User: The target is a bacterial mycothiol-dependent maleylpyruvate isomerase metal-binding domain-containing protein.

Target sequence: MSDALFDNWDHAIENFATFVSTVGDWEIASPCPGWSVSDLVAHIIDLESQLAGDPQPKHTPDWSSLTHVSSDFGRFNEIGVDYRRGSSRESLLAELTDCHTRARERLISLPSDALLPWLRGDTPLPRLLGMRTFDVWVHEQDIRMAVGQPGNMTGPGAREALKTLTSALPKIWAKNAGAPAGAVLEVAITEPGLSADLFVTVGEDGKATFTDGGEPVASVSMPWMTFVALACGRSPDMDLSSSVQLSGDHELASTVLGSLAVTP

Starting nanobody, numbered sequentially: QLQLVESGGGLVQPGGSLRLSCEASGFVSSIRLIGWYRQAPGKQRELVAFILGKTLILYADSVKGRFTISRDNAKNTVYLQMNSLRPEDTAIYYCAAVAKLGGDHYKYWGKGTPVTVSS

The two are predicted to dock like this:
């Protein structure tokens, strides 16, 4: 079981490294504001380095010039990125391989129920591995979007991202949309080889859960990569009117859309 | 406290035009979605158009090609330009927004501005 989670993380890193090595211009701006392709690579390295047990770099960015950074979490991420600005592609790819190898050796030696300090709290090892697979996969998609080379849409990284990004839907439906008890939301996500038709129902206690069906009072339907972009807070150049379909209670459905951006 | 104030409603003949305005004040930088909804007598409130994030726009099918939503960030104002108006566009038009405050999302409504399309 944990072997599959480590394999997924390995494959996400291998896919990421293989893909970015084919990108000719690492200075292309990504969908992440203020970050180039090179900066996304540095971000992945920084997080792998932390899991390997490396200390955060002794580096103080010039915050006044980094106007895209607006939160403490953004500042935490920016230190490792800015520290690596000026490194060659070859150096970054070598560091990525080294950090991942060392992080994997460190984590696989731990009990399967280990709790690790991660981001803002102690995180169970299986969840941490899923979060890493998700993060690496999403940033591969950010780069693919930036360079116009879609791919890797349905593999284990994509499935982890689907699980992670849809896990917010119960809170969105019950709390953010304020759906009443008994109300059912349908979210349909479409992609050849990866599709989901999810139903979220508010229980009598006011909490929502995934259910096997029901009569939706509101439905939202969209392609997989549209859902990824909205849920990750990206603003790609796309026409929502042609890609997103709302049915039933459009007030509730549009509130769901407005609440999807759950990542920093 | 995000506040939304609509204006620009009124009586207009079929085929005519109106421009609605929604001035936002308070936590305007926290807005994730802002747009227009309408409610005709005896009907449920329905979506007209919204802006999501900075540039992502969605129109209801019934208004696509006739209505245009736009934003003037200097004035914190969202506009709805309504052209080729039809009697079925008669409704109270509401401005609404979803804002992210303290890591969570909240919905806000204006009081509405009535639009009547009648000969």
């Amino acid at each position: 079981m944990s072997d599959a989670l480590f394999d997924n993380w390995d494959h996400a890193i291998e896919n990421f490294a293989t893909f970015v090595s084919t990108v000719g211009d690492w200075e292309i701006a990504s969908p992440c504001p203020g970050w180039s392709v090179s900066d996304l690579v540095a971000h992945i390295i920084d997080l792998e380095s932390q899991l390997a047990g490396d200390p955060q770099p002794k580096h103080t960015p010039d915050w006044s010039s980094l106007t895209h950074v607006s939160s403490d979490f953004g500042r935490f991420n920016e230190i490792g990125v800015d520290y690596r600005r000026g490194s060659s592609r070859e150096s970054l790819l070598a560091e990525l391989t080294d950090c991942h190898t060392r992080a994997r050796e460190r984590l696989i030696s731990l009990p399967s129920d280990a709790l690790l300090p991660w981001l803002r709290g102690d995180t169970p090892l299986p969840r941490l591995l899923g979060m890493r697979t998700f993060d690496v996969w999403v940033h591969e998609q950010d780069i693919r979007m930036a360079v116009g080379q879609p791919g890797n849409m349905t593999g284990p990284g994509a499935r982890e991202a689907l699980k992670t990004l849809t896990s917010a839907l119960p809170k969105i439906w019950a709390k953010n949309a304020g759906a009443p008890a008994g109300a059912v939301l349908e979210v349909a996500i479409t992609e050849p080889g990866l599709s989901a038709d999810l139903f979220v129902t508010v229980g009598e206690d006011g909490k929502a859960t995934f259910t096997d069906g029901g009569e939706p009072v509101a439905s939202v339907s969209m392609p997989w990569m549209t859902f990824v972009a909205l849920a990750c807070g990206r603003s790609p150049d796309m026409d929502l009117s042609s890609s997103v379909q709302l049915s039933g209670d459009h007030e509730l459905a549009s509130t769901v859309l407005g609440s999807l951006a759950v990542t920093p | 406290q995000l506040q939304l104030v609509e204006s620009g409603g009124g009586l207009v003949q079929p085929g005519g035009s109106l421009r609605l305005s929604c001035e936002a004040s308070g936590f305007v930088s926290s807005i994730r979605l802002i747009g227009w909804y309408r409610q005709a007598p005896g009907k449920q409130r329905e979506l007209v158009a919204f802006i999501l994030g900075k540039t992502l726009i969605l129109y209801a099918d019934s208004v696509k090609g006739r209505f245009t939503i736009s934003r003037d960030n200097a004035k914190n104002t969202v506009y709805l330009q309504m052209n080729s108006l039809r009697p079925e566009d008669t409704a109270i038009y509401y401005c609404a927004a979803v804002a992210k405050l303290g890591g969570d999302h909240y919905k806000y409504w204006g009081k509405g501005t009535p639009v009547t399309v009648s000969s």

Model: All structures and binding changes here are computed predictions, not measurements.

User: Binder Leu33 rests on target Gly258, while Ile57 grazes the target's Leu240 region. What happens to binding in the Leu33Phe + Ile57Val variant?

Model: It is predicted to fall sharply, with no reliable binding pose. Phenylalanine may be too bulky against the target helix at Gly258, though the two replacements aren't separated.

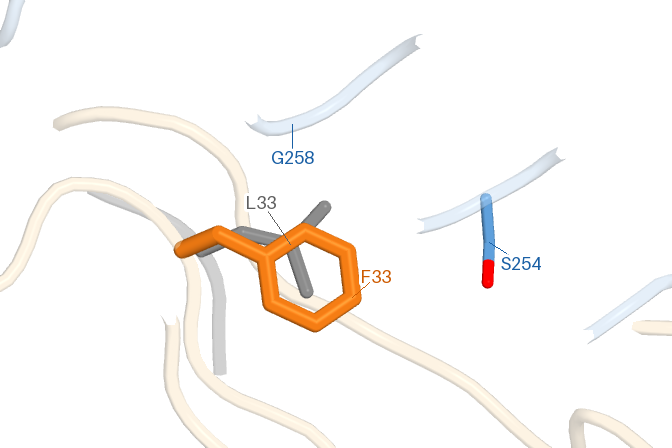
Leu33Phe near target Ser254 and Gly258, with the old side chain gray, the new one orange and target residues blue. These views use one predicted model apiece and draw its polar contacts as dashes; some don't hold up in repeat predictions, and the text doesn't count them.

User: Binder Leu52 and Leu56 share target Leu240, and His105 holds target Asn176 and Ser259. What's the effect of Leu52Thr + Leu56Arg + His105Phe?

Model: Strongly negative, as modelled. The placement becomes uncertain, plausibly because polar and charged side chains cover a hydrophobic patch poorly.

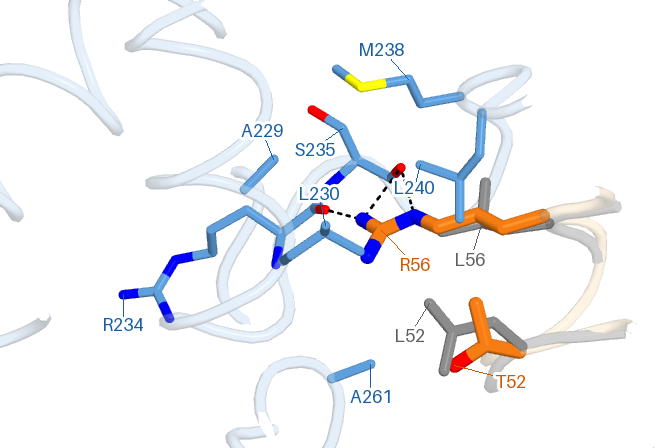
Leu52Thr + Leu56Arg near target Leu230, Met238 and Leu240.

User: Binder Phe50 lies against target Ser254 and Leu257, and Lys107 forms a salt bridge with target Glu251. Does Phe50Asn + Leu56Tyr + Lys107Glu push affinity up or down?

Model: Far down, by prediction, and no dependable complex forms. Losing an aromatic surface and facing target Glu251 with a negative charge could both hurt.

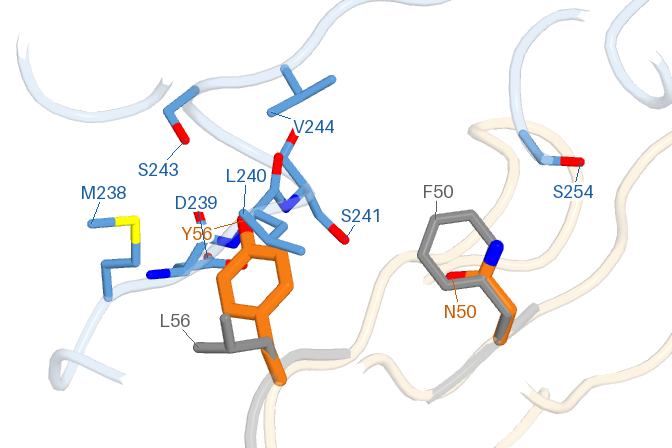
Phe50Asn + Leu56Tyr, overlaid on the parent's pose, near target Leu240 and Ser254.

User: What happens with Leu56Met + Lys107Asp, again altering the contacts with target Leu240 and Glu251?

Model: Predicted binding drops steeply, without a settled pose. Methionine is a mild replacement, so charge reversal is the likelier cause. The starting design remains the parent.

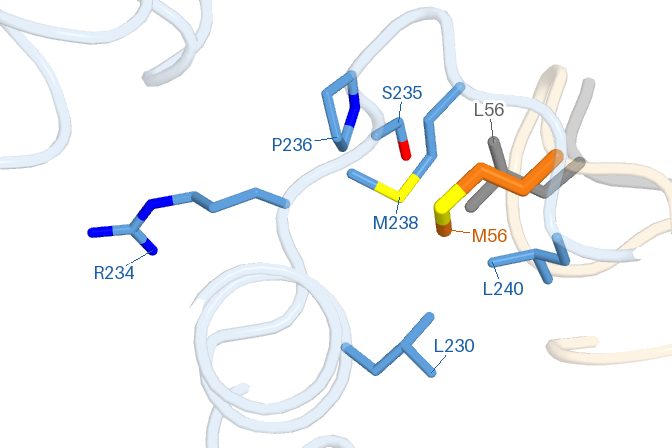
Leu56Met near target Met238 and Leu240.

User: Binder Gly53 has no stable contact, Val98 meets target Thr255 and Gly258, and Asp104 pairs with target Lys171 and Lys175. What's the effect of Gly53Leu + Val98Ile + Asp104Glu?

Model: Positive, in the prediction, and this becomes the parent. Leu53 nestles against target Leu230 and Gly233 and makes a backbone hydrogen bond to target Ser235. Ile98 keeps the packing and Glu104 the salt bridges. The added hydrophobic contact may explain the gain, though no replacement is isolated.

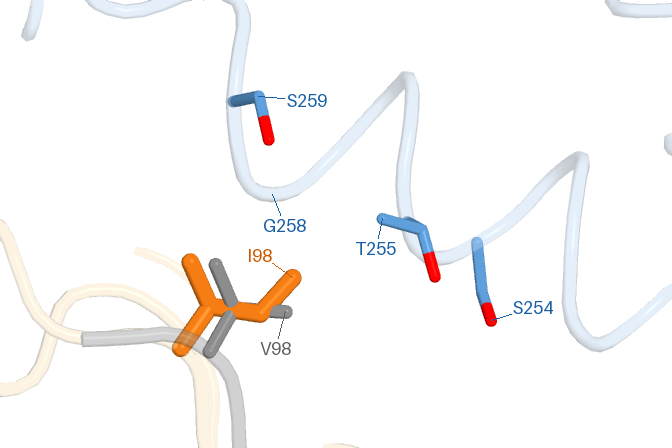
Val98Ile near target Thr255 and Gly258.

User: Binder Arg32 only brushes target Gly258, and Gly103 has no consistent partner. Does Arg32Ile + Gly103Arg move affinity up or down?

Model: Up, as computed, giving a new parent. Ile32 still makes little contact, Arg103 sits near the like-charged target Arg120, and binder Phe50 gains target Leu240. These contacts don't clearly explain the improvement.

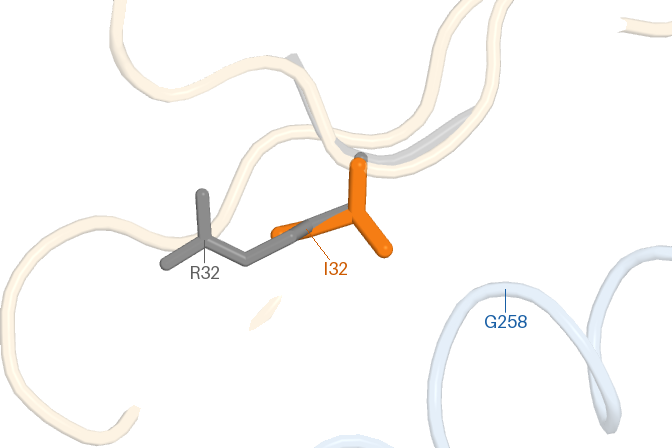
Arg32Ile near target Gly258.

User: Binder Leu58 contacts target Leu240, Val244 and Leu246, while Lys100 skims target Ala261 and Thr263. What happens with Leu58Tyr + Lys100Ala?

Model: Binding is expected to rise, and both replacements carry forward. Tyr58 covers target Leu240, Ser241 and Leu246. Binder Ile32 now settles on target Gly258, and Thr55 hydrogen-bonds to target Ser235. A broader ring or a trimmed lysine may let the binder seat better.

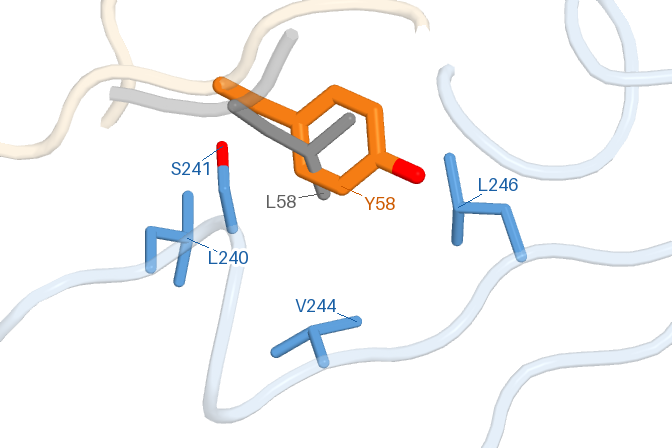
Leu58Tyr near target Leu240, Ser241 and Leu246.

User: Next to that tyrosine, binder Ile57 grazes target Leu240 and Ser241, while Arg103 now leans on target Arg120. What's the effect of Ile57Leu + Tyr58Phe + Arg103Glu?

Model: Strongly negative, by prediction. Phe58 keeps the ring's contacts, while Leu57 and Glu103 hardly reach the target. Binder Ile32 and Leu33 lose target Gly258, and Phe50 loses target Leu240. The seating seems to shift, outweighing any relief of charge repulsion.

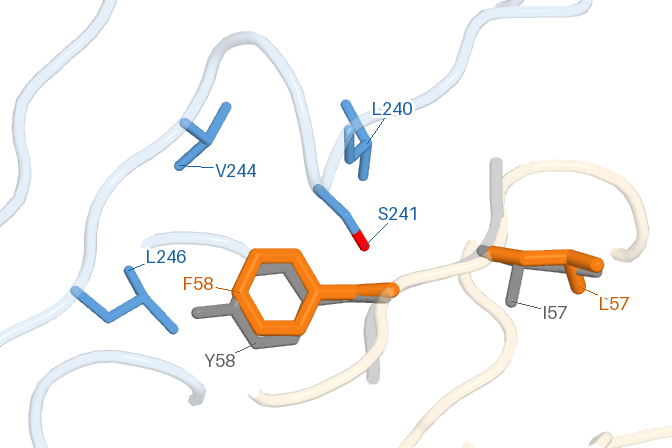
Ile57Leu + Tyr58Phe near target Leu240, Val244 and Leu246.

User: Binder Leu53 and Thr55 bond to target Ser235, and Leu56 spans target Ser235, Met238 and Leu240. Which way does Leu53Ile + Thr55Asn + Leu56Gly push affinity?

Model: Far down, as modelled, with no trustworthy pose. Glycine removes a hydrophobic side chain and may loosen the binder's CDR2 loop.

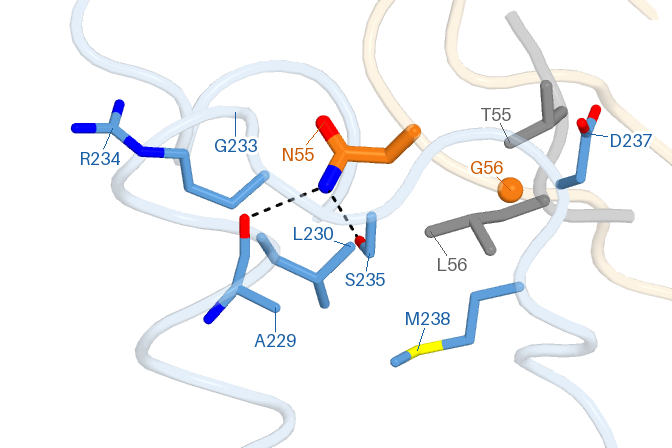
Thr55Asn + Leu56Gly near target Ser235 and Met238.

User: Binder Ile57 and Ala100 touch the target only lightly, unlike Tyr58 on the target's Leu240 patch. What happens with Ile57Trp + Tyr58Trp + Ala100Ser?

Model: Computed binding falls a long way. Trp57 adds packing and hydrogen bonds around target Met238, Trp58 bonds to the target's Val244 backbone, and Ser100 has no steady partner. Binder Leu33 and Phe50 trade their contacts for others, so the large rings may displace the rest of the interface.

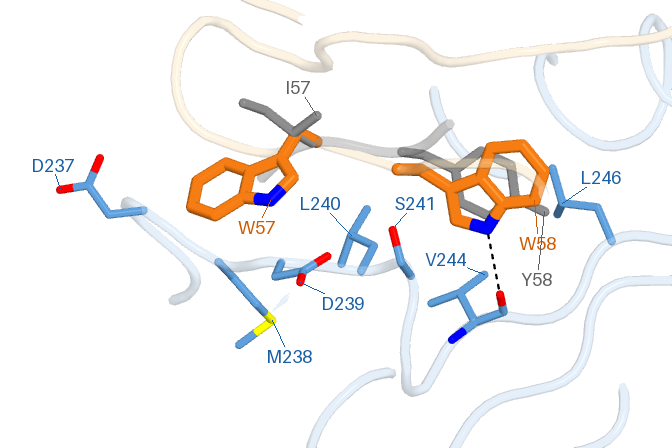
Ile57Trp + Tyr58Trp near target Met238, Leu240 and Val244.

User: Binder Phe50 and Tyr58 both press on target Leu240, and Tyr59 makes a backbone hydrogen bond to target Ser241. What's the effect of Phe50Val + Tyr58Arg + Tyr59Ser?

Model: Very negative, in the prediction, leaving the pose unresolved. Removing three rings and bringing a charge to a hydrophobic patch probably undermines the packing.

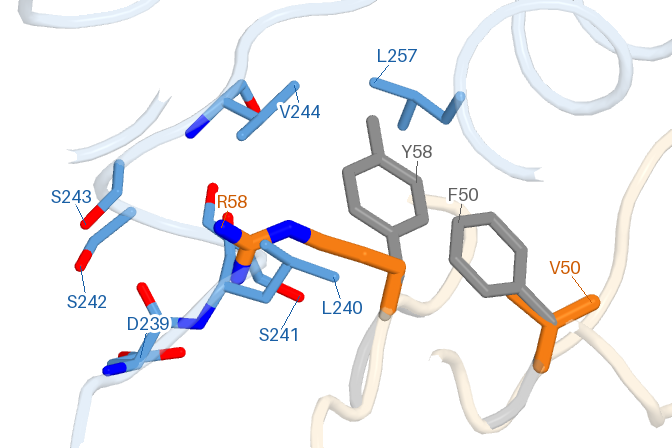
Phe50Val + Tyr58Arg, overlaid on the parent's pose, near target Leu240, Val244 and Leu257.

User: Binder His105 now bonds to the target backbone at Ser259 and Ala261. With position 58 changing over target Leu240 too, does Tyr58His + His105Phe send affinity up or down?

Model: Steeply down, as computed. His58 keeps the packing partners and bonds to target Val244. Phe105 lies against target Asn176, Ser259 and Val262, but its ring cannot make histidine's hydrogen bonds. That may contribute, along with contacts lost by binder Leu33, Phe50 and Leu52.

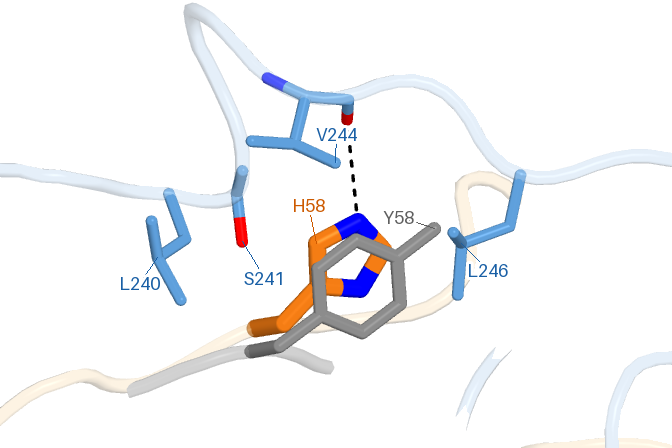
Tyr58His near target Leu240, Val244 and Leu246.

User: Binder Ile32 sits on target Gly258, and Ala100 just reaches target Thr263. What happens with Ile32Tyr + Ala100Gln?

Model: Predicted binding stays about level, so the parent is kept. Tyr32 meets target Ala261 and hydrogen-bonds to target Thr263, apparently an even trade, while Gln100 remains peripheral.

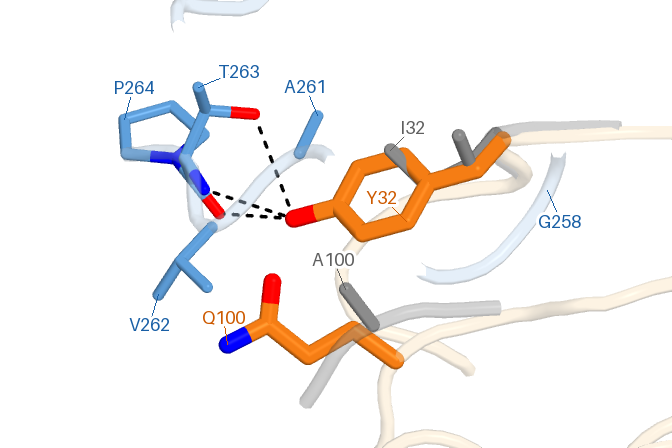
Ile32Tyr + Ala100Gln near target Gly258, Ala261 and Thr263.

User: Binder Leu53 holds target Leu230, Gly233 and Ser235, and His105 has its bonds to the target backbone. What's the effect of Leu53Ile + His105Ser?

Model: Strongly negative, as modelled. Ile53 moves to target Ala261, and binder Thr55 loses target Ser235. Ser105 bonds to target Asn176 and Ser259 but lacks the ring's packing. Isoleucine, branching closer to the backbone, may fit poorly, though either replacement could be responsible.

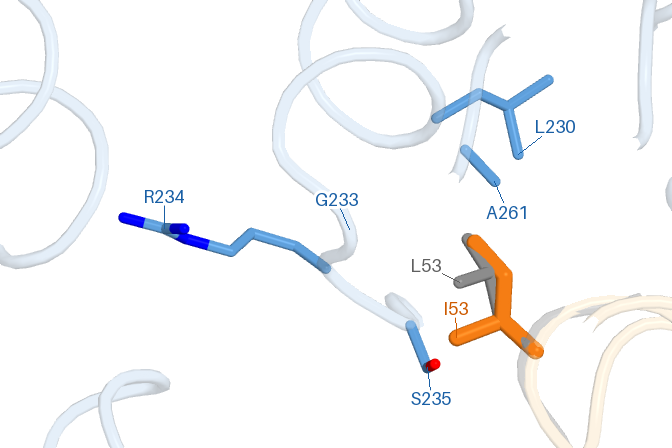
Leu53Ile near target Leu230, Ser235 and Ala261.

User: Binder Ile57 skims target Leu240 and Ser241, and Gly102 brushes target Thr263. Does Ile57Met + Gly102His push affinity up or down?

Model: Neither direction, the prediction suggests, and the parent stays. Met57 makes the same faint contacts and His102 finds no stable one, which probably explains the tolerance.

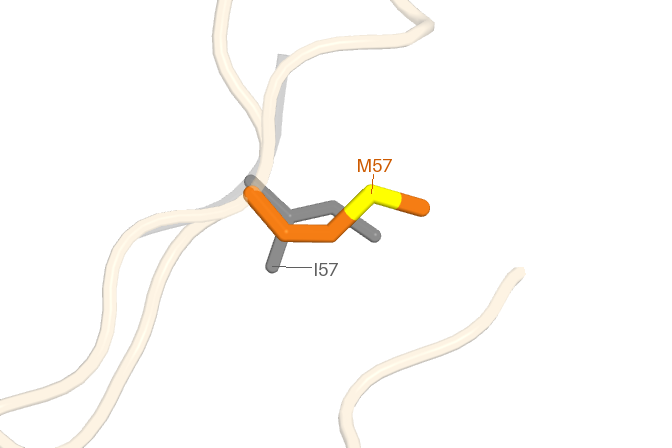
Ile57Met, with no target residue close enough to draw.

User: What happens with Leu53Gly + Ala100Lys, restoring the starting residues where the binder grips target Leu230 and grazes target Thr263?

Model: Expected binding drops sharply. Gly53 has no lasting contact, binder Thr55 and Leu56 lose target Ser235, and Lys100 scarcely reaches target Ala261. Since position 100 appears to tolerate glutamine, losing leucine is the likelier cause.

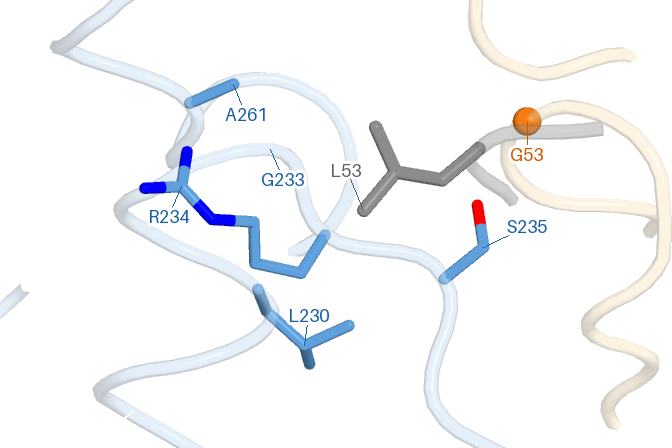
Leu53Gly near target Leu230, Gly233 and Ser235.

User: Which design is best overall?

Model: The parent from the seventh step, predicted to bind far better than the start. It carries Arg32Ile + Gly53Leu + Leu58Tyr + Val98Ile + Lys100Ala + Gly103Arg + Asp104Glu.

Its sequence: QLQLVESGGGLVQPGGSLRLSCEASGFVSSIILIGWYRQAPGKQRELVAFILLKTLIYYADSVKGRFTISRDNAKNTVYLQMNSLRPEDTAIYYCAAIAALGREHYKYWGKGTPVTVSS

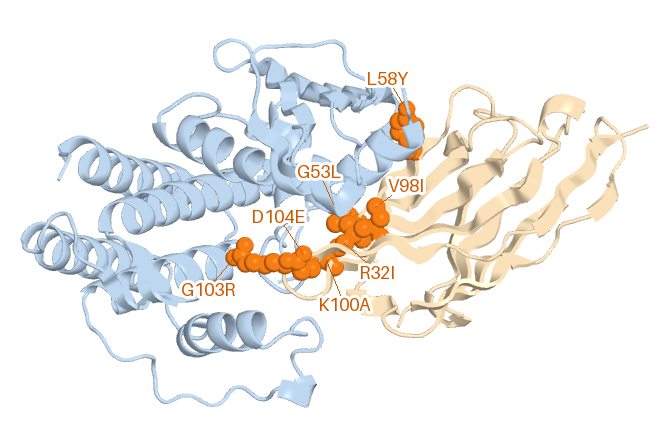
The final complex, with the target pale blue, the binder pale orange and side chains that differ from the start as orange spheres.

User: What does this target want from a binder?

Model: The predictions favor a hydrophobic CDR2 over target Leu230, Leu240 and Leu246, built from binder Phe50, Tyr58 and leucines at 52, 53 and 56, with Thr55 bonding to target Ser235. They favor aliphatic side chains at binder 33 and 98 against target Gly258. In CDR3, they favor an acid at 104 for target Lys171 and Lys175, a hydrogen-bonding histidine at 105, and lysine at 107 for target Glu251.

Binder positions 32, 57, 100 and 102 appear to allow some variety. The predictions disfavor acids at 107, small or charged substitutes for the CDR2 hydrophobic residues, phenylalanine at 33 and paired tryptophans at 57 and 58. Because the replacements come in groups, each single-position preference remains an inference.